A lone tryptophan sits among arginines, prolines and other smaller residues at the binding site of the target, a DUF1636 domain-containing protein from Alphaproteobacteria. Facing it is a 71-residue minibinder that presents its first and fourth helices.

The target sequence is: MVGPPKSLHDLHRVEAQVRVTCRSCRASELWELDALITEVRNNGGNTDWAAARWAVKCPQRCAAPRVTLLAVPFGKQRARRQAHRNTLINLALQILRDAAQRSSDEAVGTVEVRLALHVLRPFVGEQRLLTEFWKTAIIEPRHPWTSCLVPYRAIKQRLIDRGAQAGEANRP

The starting binder sequence is: MSEEERMEAYFNLWMAAGGNEELANELLEILESDEFDERLAAVGEELKAQGMKKRWEIVKLMIEDVRSVLQ

The two are predicted to dock like this:
């Protein structure tokens, strides 16, 4: 399990887009991650998160622009939808399920799990369930493929009980 | 802030904090605070006292960027 994303490449793990905002004219644009990586490289820039801003131009082509780069985790999902709450909950649940099933695999990293738990927090209503998943999946993975599924299922059942997962047809 | 704006803010502050969850949560509280400048300065003094001047520079830049974009 690893720390926060350090480069633009690491943001693929959270299916991010990047919000590019000009500090001068306030023009703002959402960039697909691969397109932004290509732009930074074409401008000879460094794709490390702290450095990438210096290789990115104002969306309105200001003469001497300063831009900000803000990661928008799960941006592709939100960009496609009109803020459909259930889609975000389902994505977050899928991240937790994948972490619980893979247990020791870095394919689903700690940052994705942390964000998924953050998304789910207001809908679960009980911090203890989220803390138990975090402890089991991240801090003390023991028998990961079976032990992590118990707290995952508890979270899912809580969401169903509270009506947040109302649209789950054909429960697999 | 909407839940999506809060999630975006937290993620970027967490990256700036080098993965320090307590610091990221404190920065998020400061972002929503009526005492932004005072509380941010206190974080800066604490990080510098811990020998973390580079971390402070990154944190200050990011939280100011987040504030400017998500207001």
């Amino acid at each position: 399990m690893v720390g926060p994303p350090k480069s633009l490449h690491d943001l693929h793990r959270v299916e991010a887009q990047v919000r590019v905002t000009c500090r001068s004219c306030r023009a703002s644009e959402l960039w697909e991650l691969d397109a932004l990586i290509t732009e930074v490289r074409n401008n000879g820039g460094n794709t490390d998160w702290a450095a990438a801003r210096w290789a990115v131009k104002c969306p309105q082509r200001c003469a001497a622009p300063r831009v900000t780069l803000l990661a928008v985790p799960f941006g592709k999902q939100r960009a496609r939808r009109q803020a459909h709450r259930n889609t975000l909950i389902n994505l977050a649940l899928q991240i937790l399920r994948d972490a619980a099933q893979r247990s020791s695999d870095e394919a689903v990293g700690t940052v994705e799990v942390r964000l998924a738990l953050h998304v789910l927090r207001p809908f679960v209503g009980e911090q203890r369930l989220l803390t138990e998943f975090w402890k089991t999946a991240i801090i003390e993975p023991r028998h990961p493929w079976t032990s992590c599924l118990v707290p995952y299922r508890a979270i899912k059942q809580r969401l169903i009980d509270r009506g947040a997962q109302a649209g789950e047809a054909n429960r697999p | 802030m909407s839940e999506e704006e809060r999630m975006e803010a937290y993620f970027n502050l967490w990256m700036a904090a080098g993965g320090n969850e307590e610091l990221a949560n404190e920065l998020l509280e400061i972002l929503e605070s009526d005492e932004f400048d005072e509380r941010l300065a206190a974080v800066g003094e604490e990080l510098k006292a811990q020998g973390m001047k580079k971390r402070w520079e990154i944190v200050k830049l990011m939280i100011e960027d987040v504030r400017s974009v998500l207001q």

All structures and outcomes here are model predictions, so experiments might tell a different story. Each mutant is made from the current lead, initially the starting binder, and compared with it. Mutations are always in the binder.

When Y10D is applied in helix 1, binding is predicted to weaken sharply. The binder's Tyr10 has no lasting contact with the target, yet with aspartate there the mutant cannot be placed reliably. Lost contacts do not explain this. One possibility is that the ring supports the binder's own fold, which a charged residue poorly suited to helices would disturb. Tyr10 stays.

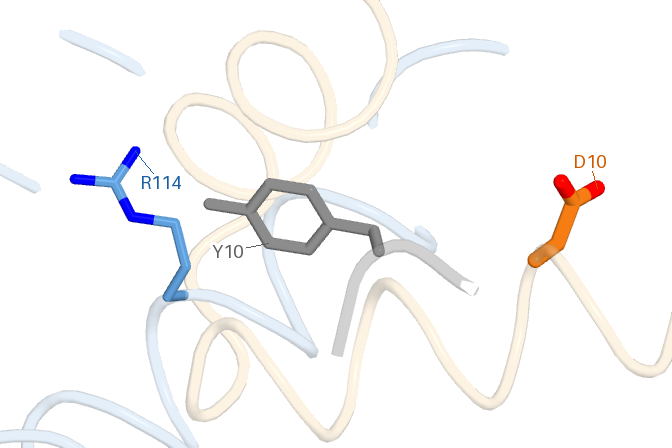
Y10D is laid onto the earlier design's pose near target Arg114, with the old side chain gray, the new one orange and the target residue blue. Each close-up shows one of several predicted models, with close polar atoms joined by dashes; the description keeps to bonds found in a majority of the models.

S68E, in helix 4, is predicted to be favorable for binding. The short serine only grazes target Arg23 and Arg26, whereas glutamate forms a salt bridge and a backbone hydrogen bond with Arg26. Its extra reach and negative charge probably let it use a positive group that serine leaves idle. This mutant becomes the current lead.

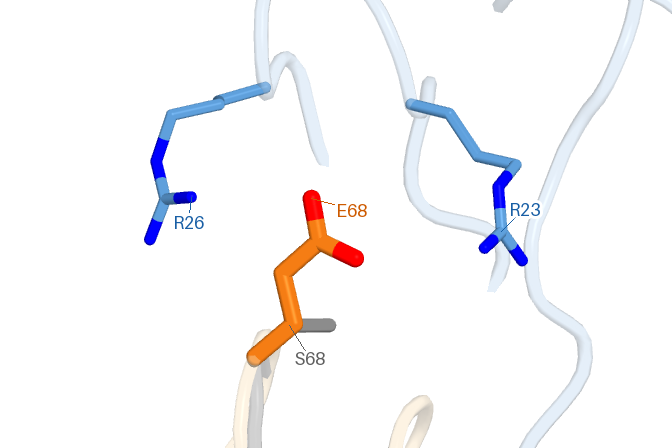
S68E is shown with target Arg23 and Arg26.

Basically, W14Y pushes predicted binding downward. In the current lead, Trp14 of helix 1 rests against target Pro4, and tyrosine does the same. The partner is unchanged, so the contacts give no clear cause. Proline rings stack well on aromatic faces, and tryptophan's broader face may simply cover this loop better. Trp14 is kept.

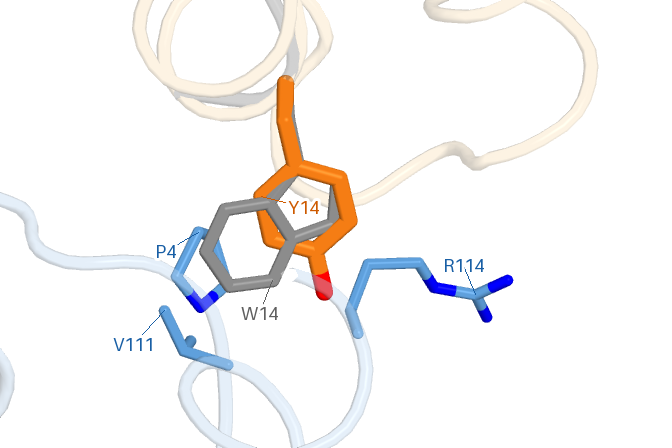
W14Y is shown with target Pro4, Val111 and Arg114, with the old binder laid onto the new pose.

Modelled binding with V69Y worsens greatly. Val69, near the end of binder helix 4, nestles against target Thr21, Thr68 and Leu70. Tyrosine keeps the leucine contact and hydrogen bonds to target Arg19, but leaves both threonines. Elsewhere, binder Glu8 gains a salt bridge to target Arg78, and binder Met15 reaches target Leu11. These additions apparently do not make up for losing a compact side chain's fit, and the mutation is dropped.

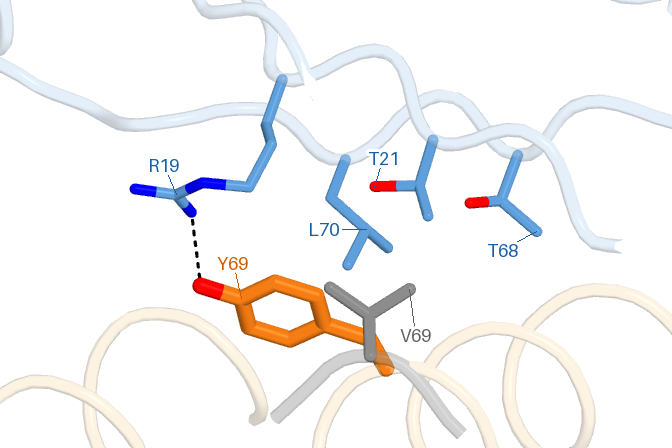
V69Y is shown with target Arg19, Thr21, Thr68 and Leu70.

When V69L is applied at the same position, the computed interaction weakens. Leucine touches target Thr21, Thr68 and Leu70 just as valine does, and binder Trp14 even picks up target Gly3, so the contacts alone do not account for the decline. Taken with the tyrosine mutant, it suggests limited room, with the bulkier replacement costing more. Val69 remains.

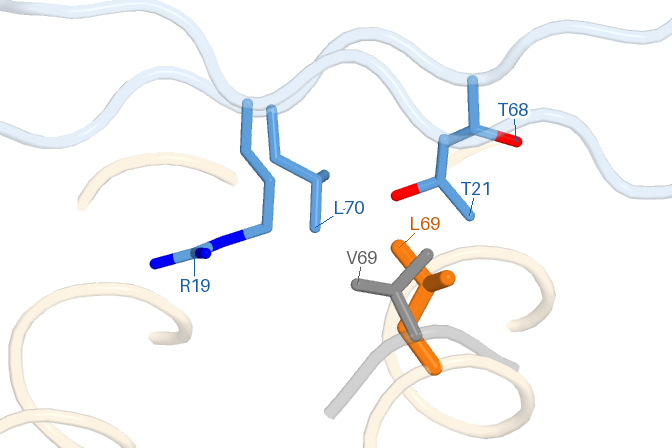
V69L appears beside target Arg19, Thr21, Thr68 and Leu70.

N12I, in helix 1, is predicted to be strongly unfavorable for binding. The binder's Asn12 lies against target Leu70 and Ala71 and hydrogen bonds to the backbone of Ala71. With isoleucine, no dependable arrangement of the complex emerges. An amide can satisfy an exposed backbone group on a strand and a hydrocarbon cannot, which may explain the loss. The lead keeps Asn12.

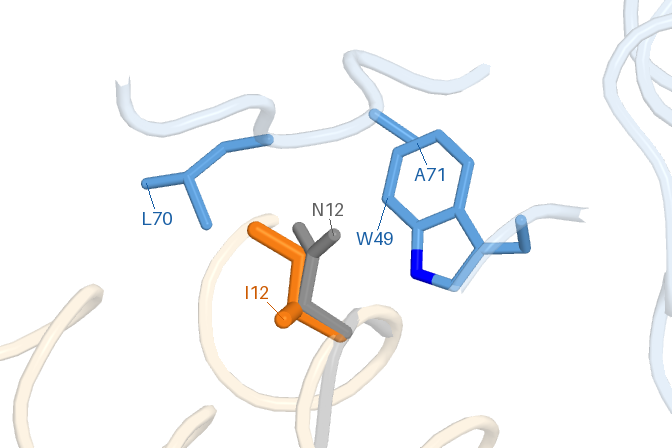
N12I is laid onto the earlier design's pose, with target Trp49, Leu70 and Ala71.

L61E pushes predicted binding upward. Leu61 in binder helix 4 leans on target Arg53, and glutamate turns that contact into a salt bridge. Binder Asp65 gives up its own bridge to that arginine and binder Met62 leaves target Trp49, while binder Glu8 gains contact with target Val72. Answering the arginine's charge from position 61 seems worth the trade. The current lead now carries S68E and L61E.

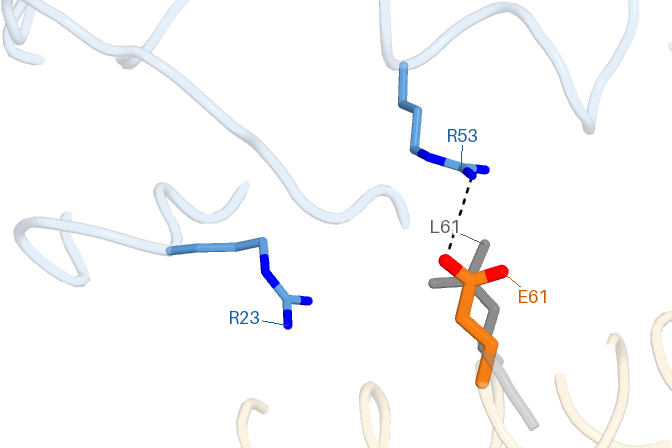
L61E is shown with target Arg23 and Arg53.

Binding with V66Y is expected to worsen substantially. Val66 in binder helix 4 only brushes target Leu70, and tyrosine makes fuller contact with it. Binder Met62 also reaches that leucine, and binder Asp65 gains a hydrogen bond to target Thr68. However, binder Glu8 loses its salt bridge to target Arg19, binder Met7 leaves target Pro73, and the binder's own Leu70 parts from the target's Leu70. Changes across both helices suggest that the large ring shifts how the binder sits. Val66 is retained.

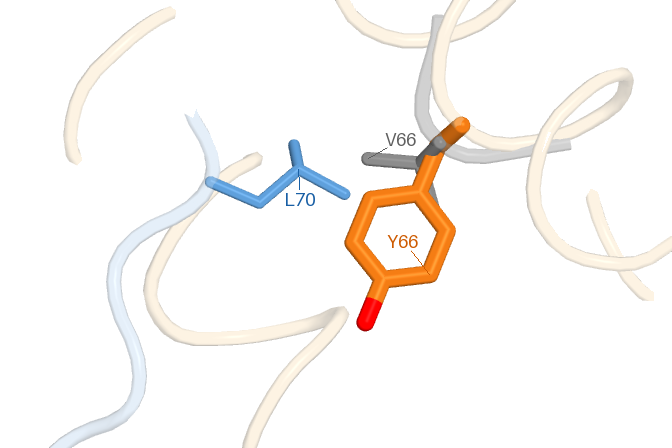
V66Y is shown next to target Leu70.

When F11D is applied in helix 1, the predicted hold on the target weakens drastically. The binder's Phe11 occupies a hydrophobic patch formed by target Pro5, Leu11, Val14, Ala71 and Pro73, and the aspartate mutant has no trustworthy bound position. Burying a charge among nonpolar groups is costly, and that probably compounds the loss of the ring's surface. The mutation is discarded.

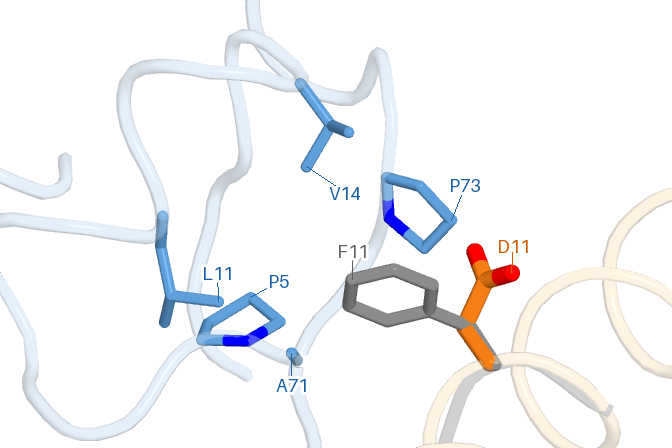
F11D is laid onto the earlier design's pose among target Pro5, Leu11, Val14, Ala71 and Pro73.

F11I is highly unfavorable for modelled binding. Isoleucine still touches target Val14 and Pro73 but misses Pro5, Leu11 and Ala71. Over in helix 4, binder Met62 takes the place of binder Leu70 against target Leu70. Being hydrophobic appears insufficient at position 11, since a short, branched side chain does not span the patch as the flat ring does. Phe11 stays.

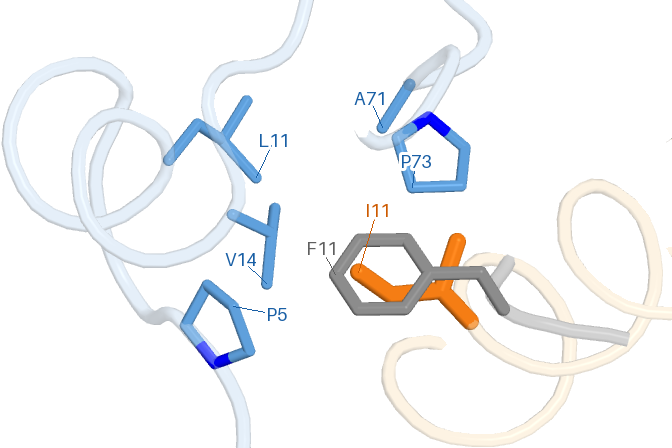
F11I is shown among target Pro5, Leu11, Val14, Ala71 and Pro73.

Basically, D65T leaves predicted binding about where it is. Asp65 in binder helix 4 forms a salt bridge with target Arg23 and touches target Thr68. Threonine keeps the latter contact and hydrogen bonds to the arginine, which binder Glu68 now also touches. A neutral polar group seems able to stand in for the charge here. With no clear gain, the current lead keeps Asp65.

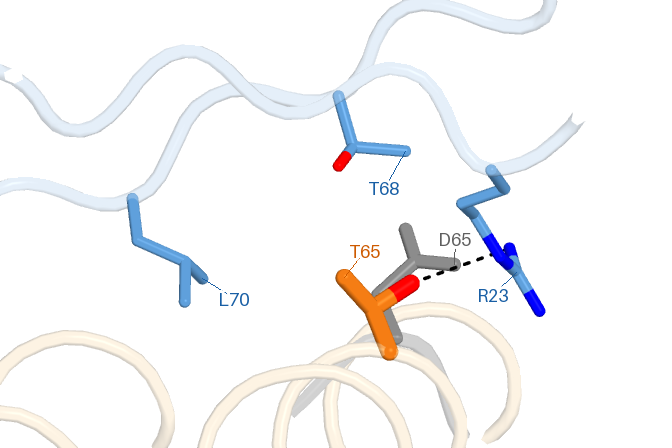
D65T is shown with target Arg23, Thr68 and Leu70.

Computed binding with L70Y worsens. At the end of binder helix 4, both leucine and tyrosine lie against the target's Leu70. The differences are farther away, where binder Glu8 gains a salt bridge to target Arg78 and binder Met7 loses target Pro73. The larger side chain may nudge the binder, though the local contacts do not settle the cause. The leucine is kept.

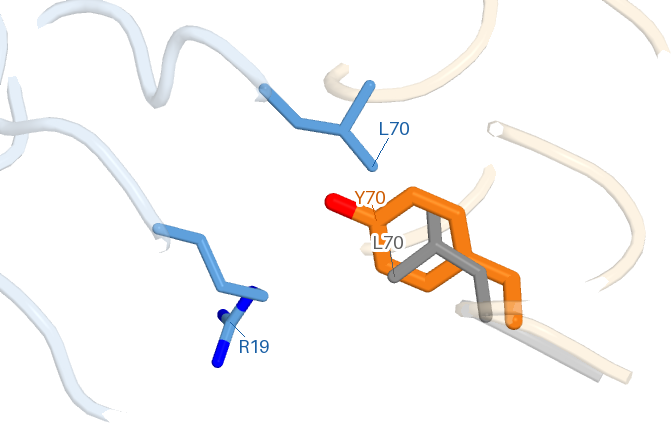
The binder's L70Y is shown with target Arg19 and Leu70.

When N12Y is applied, binding is expected to weaken severely. As with isoleucine, the mutant cannot be positioned with any certainty. Tyrosine can form hydrogen bonds, but its hydroxyl lies much farther out than the amide with which binder Asn12 meets the backbone of target Ala71. Both mutants suggest a need for a small side chain with a polar group at just that reach. Asn12 remains.

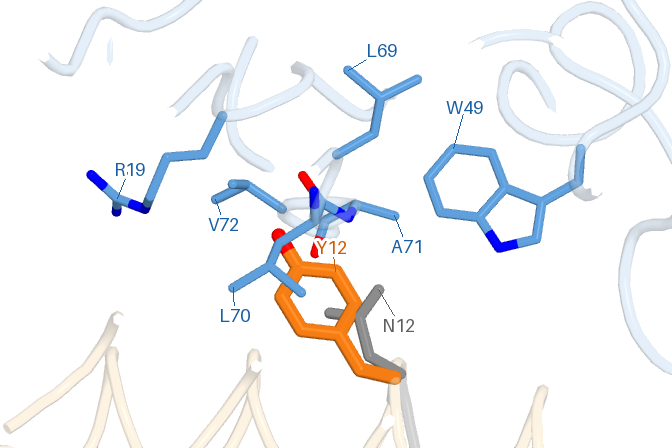
N12Y is laid onto the earlier design's pose near target Arg19, Trp49 and Leu69 through Val72.

W14Q is predicted to be unfavorable for binding. In the current lead, Trp14 covers target Gly3, Pro4 and Pro5, whereas glutamine makes no persistent contact. Binder Met7 gains target Phe74, but that does not offset the change. Together with the tyrosine result, this points to a preference for a broad ring against the proline-rich loop, and Trp14 is carried on.

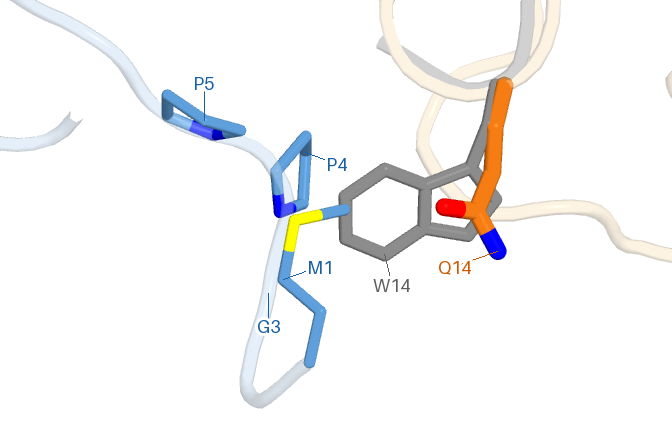
W14Q is shown with target Met1, Gly3, Pro4 and Pro5.

F11W pushes modelled binding downward. Tryptophan preserves phenylalanine's contacts with target Pro5, Val14 and Pro73 but loses Leu11 and Ala71, and nearby binder Trp14 slips off target Pro5. The penalty is smaller than with aspartate or isoleucine. The patch therefore seems to prefer an aromatic ring, with tryptophan too large to seat as well. The lead retains Phe11.

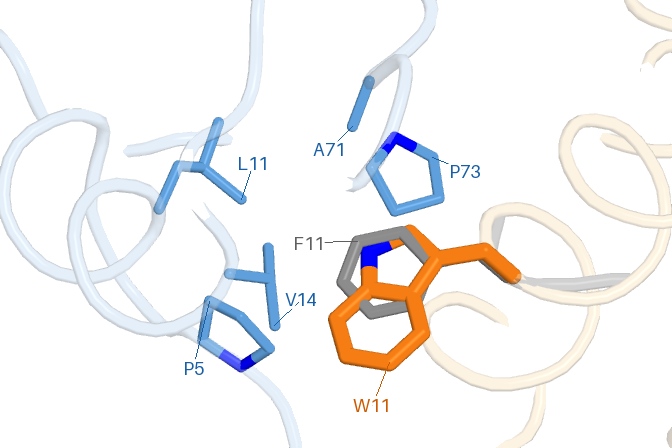
F11W appears among target Pro5, Leu11, Val14, Ala71 and Pro73.

Predicted binding with E5D improves. Glu5, near the start of binder helix 1, has no stable partner on the target, but aspartate forms a salt bridge with target Arg78. Binder Glu8 now bridges to that arginine too, while binder Glu4 gains a backbone hydrogen bond with it and a salt bridge to target Arg81. The charge is unchanged, so the benefit probably comes from geometry, with the shorter side chain letting the acidic cluster settle against the target helix. E5D joins S68E and L61E in the current lead.

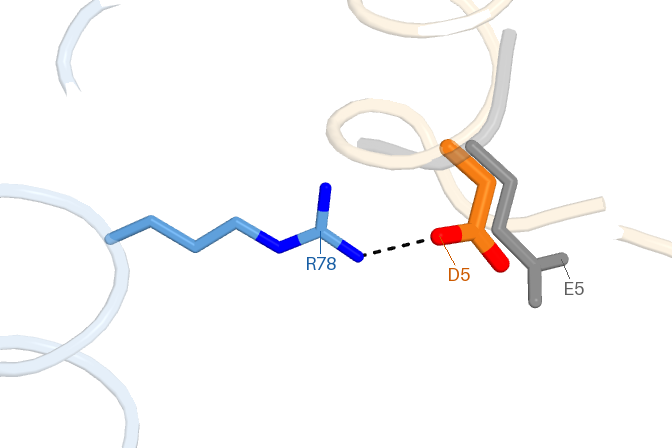
E5D is shown with target Arg78.

When E61Y is applied in helix 4, computed binding weakens. The binder's Glu61 forms salt bridges with target Arg23 and Arg53, whereas tyrosine lies along Arg53 and hydrogen bonds to it. Binder Glu4 gains a bridge to target Arg85, and binder Glu68 gains one to target Arg23 plus a backbone hydrogen bond with target Arg26, but these do not compensate. Glutamate fares better than both leucine and tyrosine, which suggests that charge matters here. Glu61 stays.

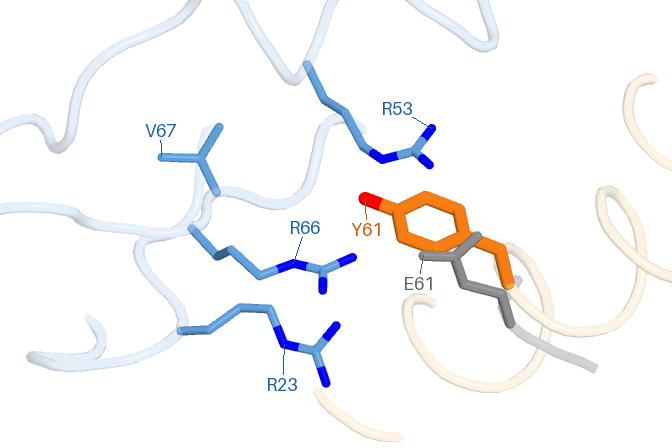
E61Y is shown with target Arg23, Arg53, Arg66 and Val67.

The best design overall carries E5D, L61E and S68E. It is predicted to bind far better than the starting binder, and its interface is modelled with confidence.

Its sequence is: MSEEDRMEAYFNLWMAAGGNEELANELLEILESDEFDERLAAVGEELKAQGMKKRWEIVKEMIEDVREVLQ

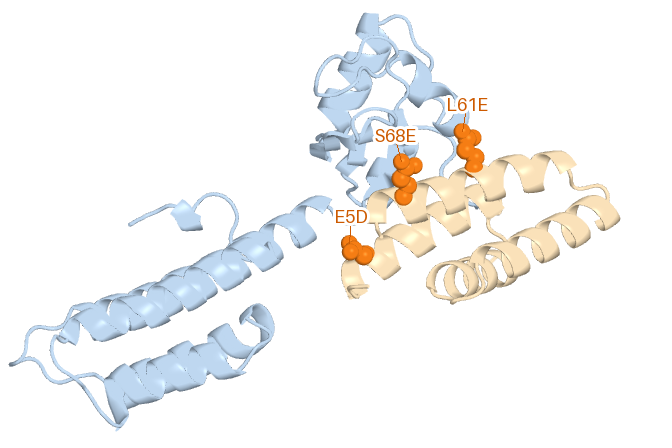
The whole final complex is shown with the target pale blue, the binder pale orange and the side chains that differ from the start as orange spheres.

For this target, the predictions favor closely fitted central contacts flanked by acidic side chains. On binder helix 1, that means phenylalanine at 11 for the hydrophobic patch, asparagine at 12 for the backbone of target Ala71, and tryptophan at 14 for the proline-rich loop. Binder Met15 touches target Pro5 and the lone tryptophan, Trp49, although no mutant tests it. On helix 4, compact nonpolar residues are preferred, with valine at 66 and 69 and leucine at 70.

Every predicted gain involves placing a carboxylate within reach of a target arginine. Binder Asp5, alongside Glu4 and Glu8, meets target Arg78, binder Glu61 meets target Arg23 and Arg53, and binder Glu68 meets target Arg26. Binder position 65 accepts either aspartate or threonine. The predictions argue against aspartate at binder positions 10 and 11, against resizing the rings at 11 and 14, against bulky replacements for the amide at 12, against removing the charge at 61, and against extra bulk at 66, 69 or 70, even when it brings new contacts.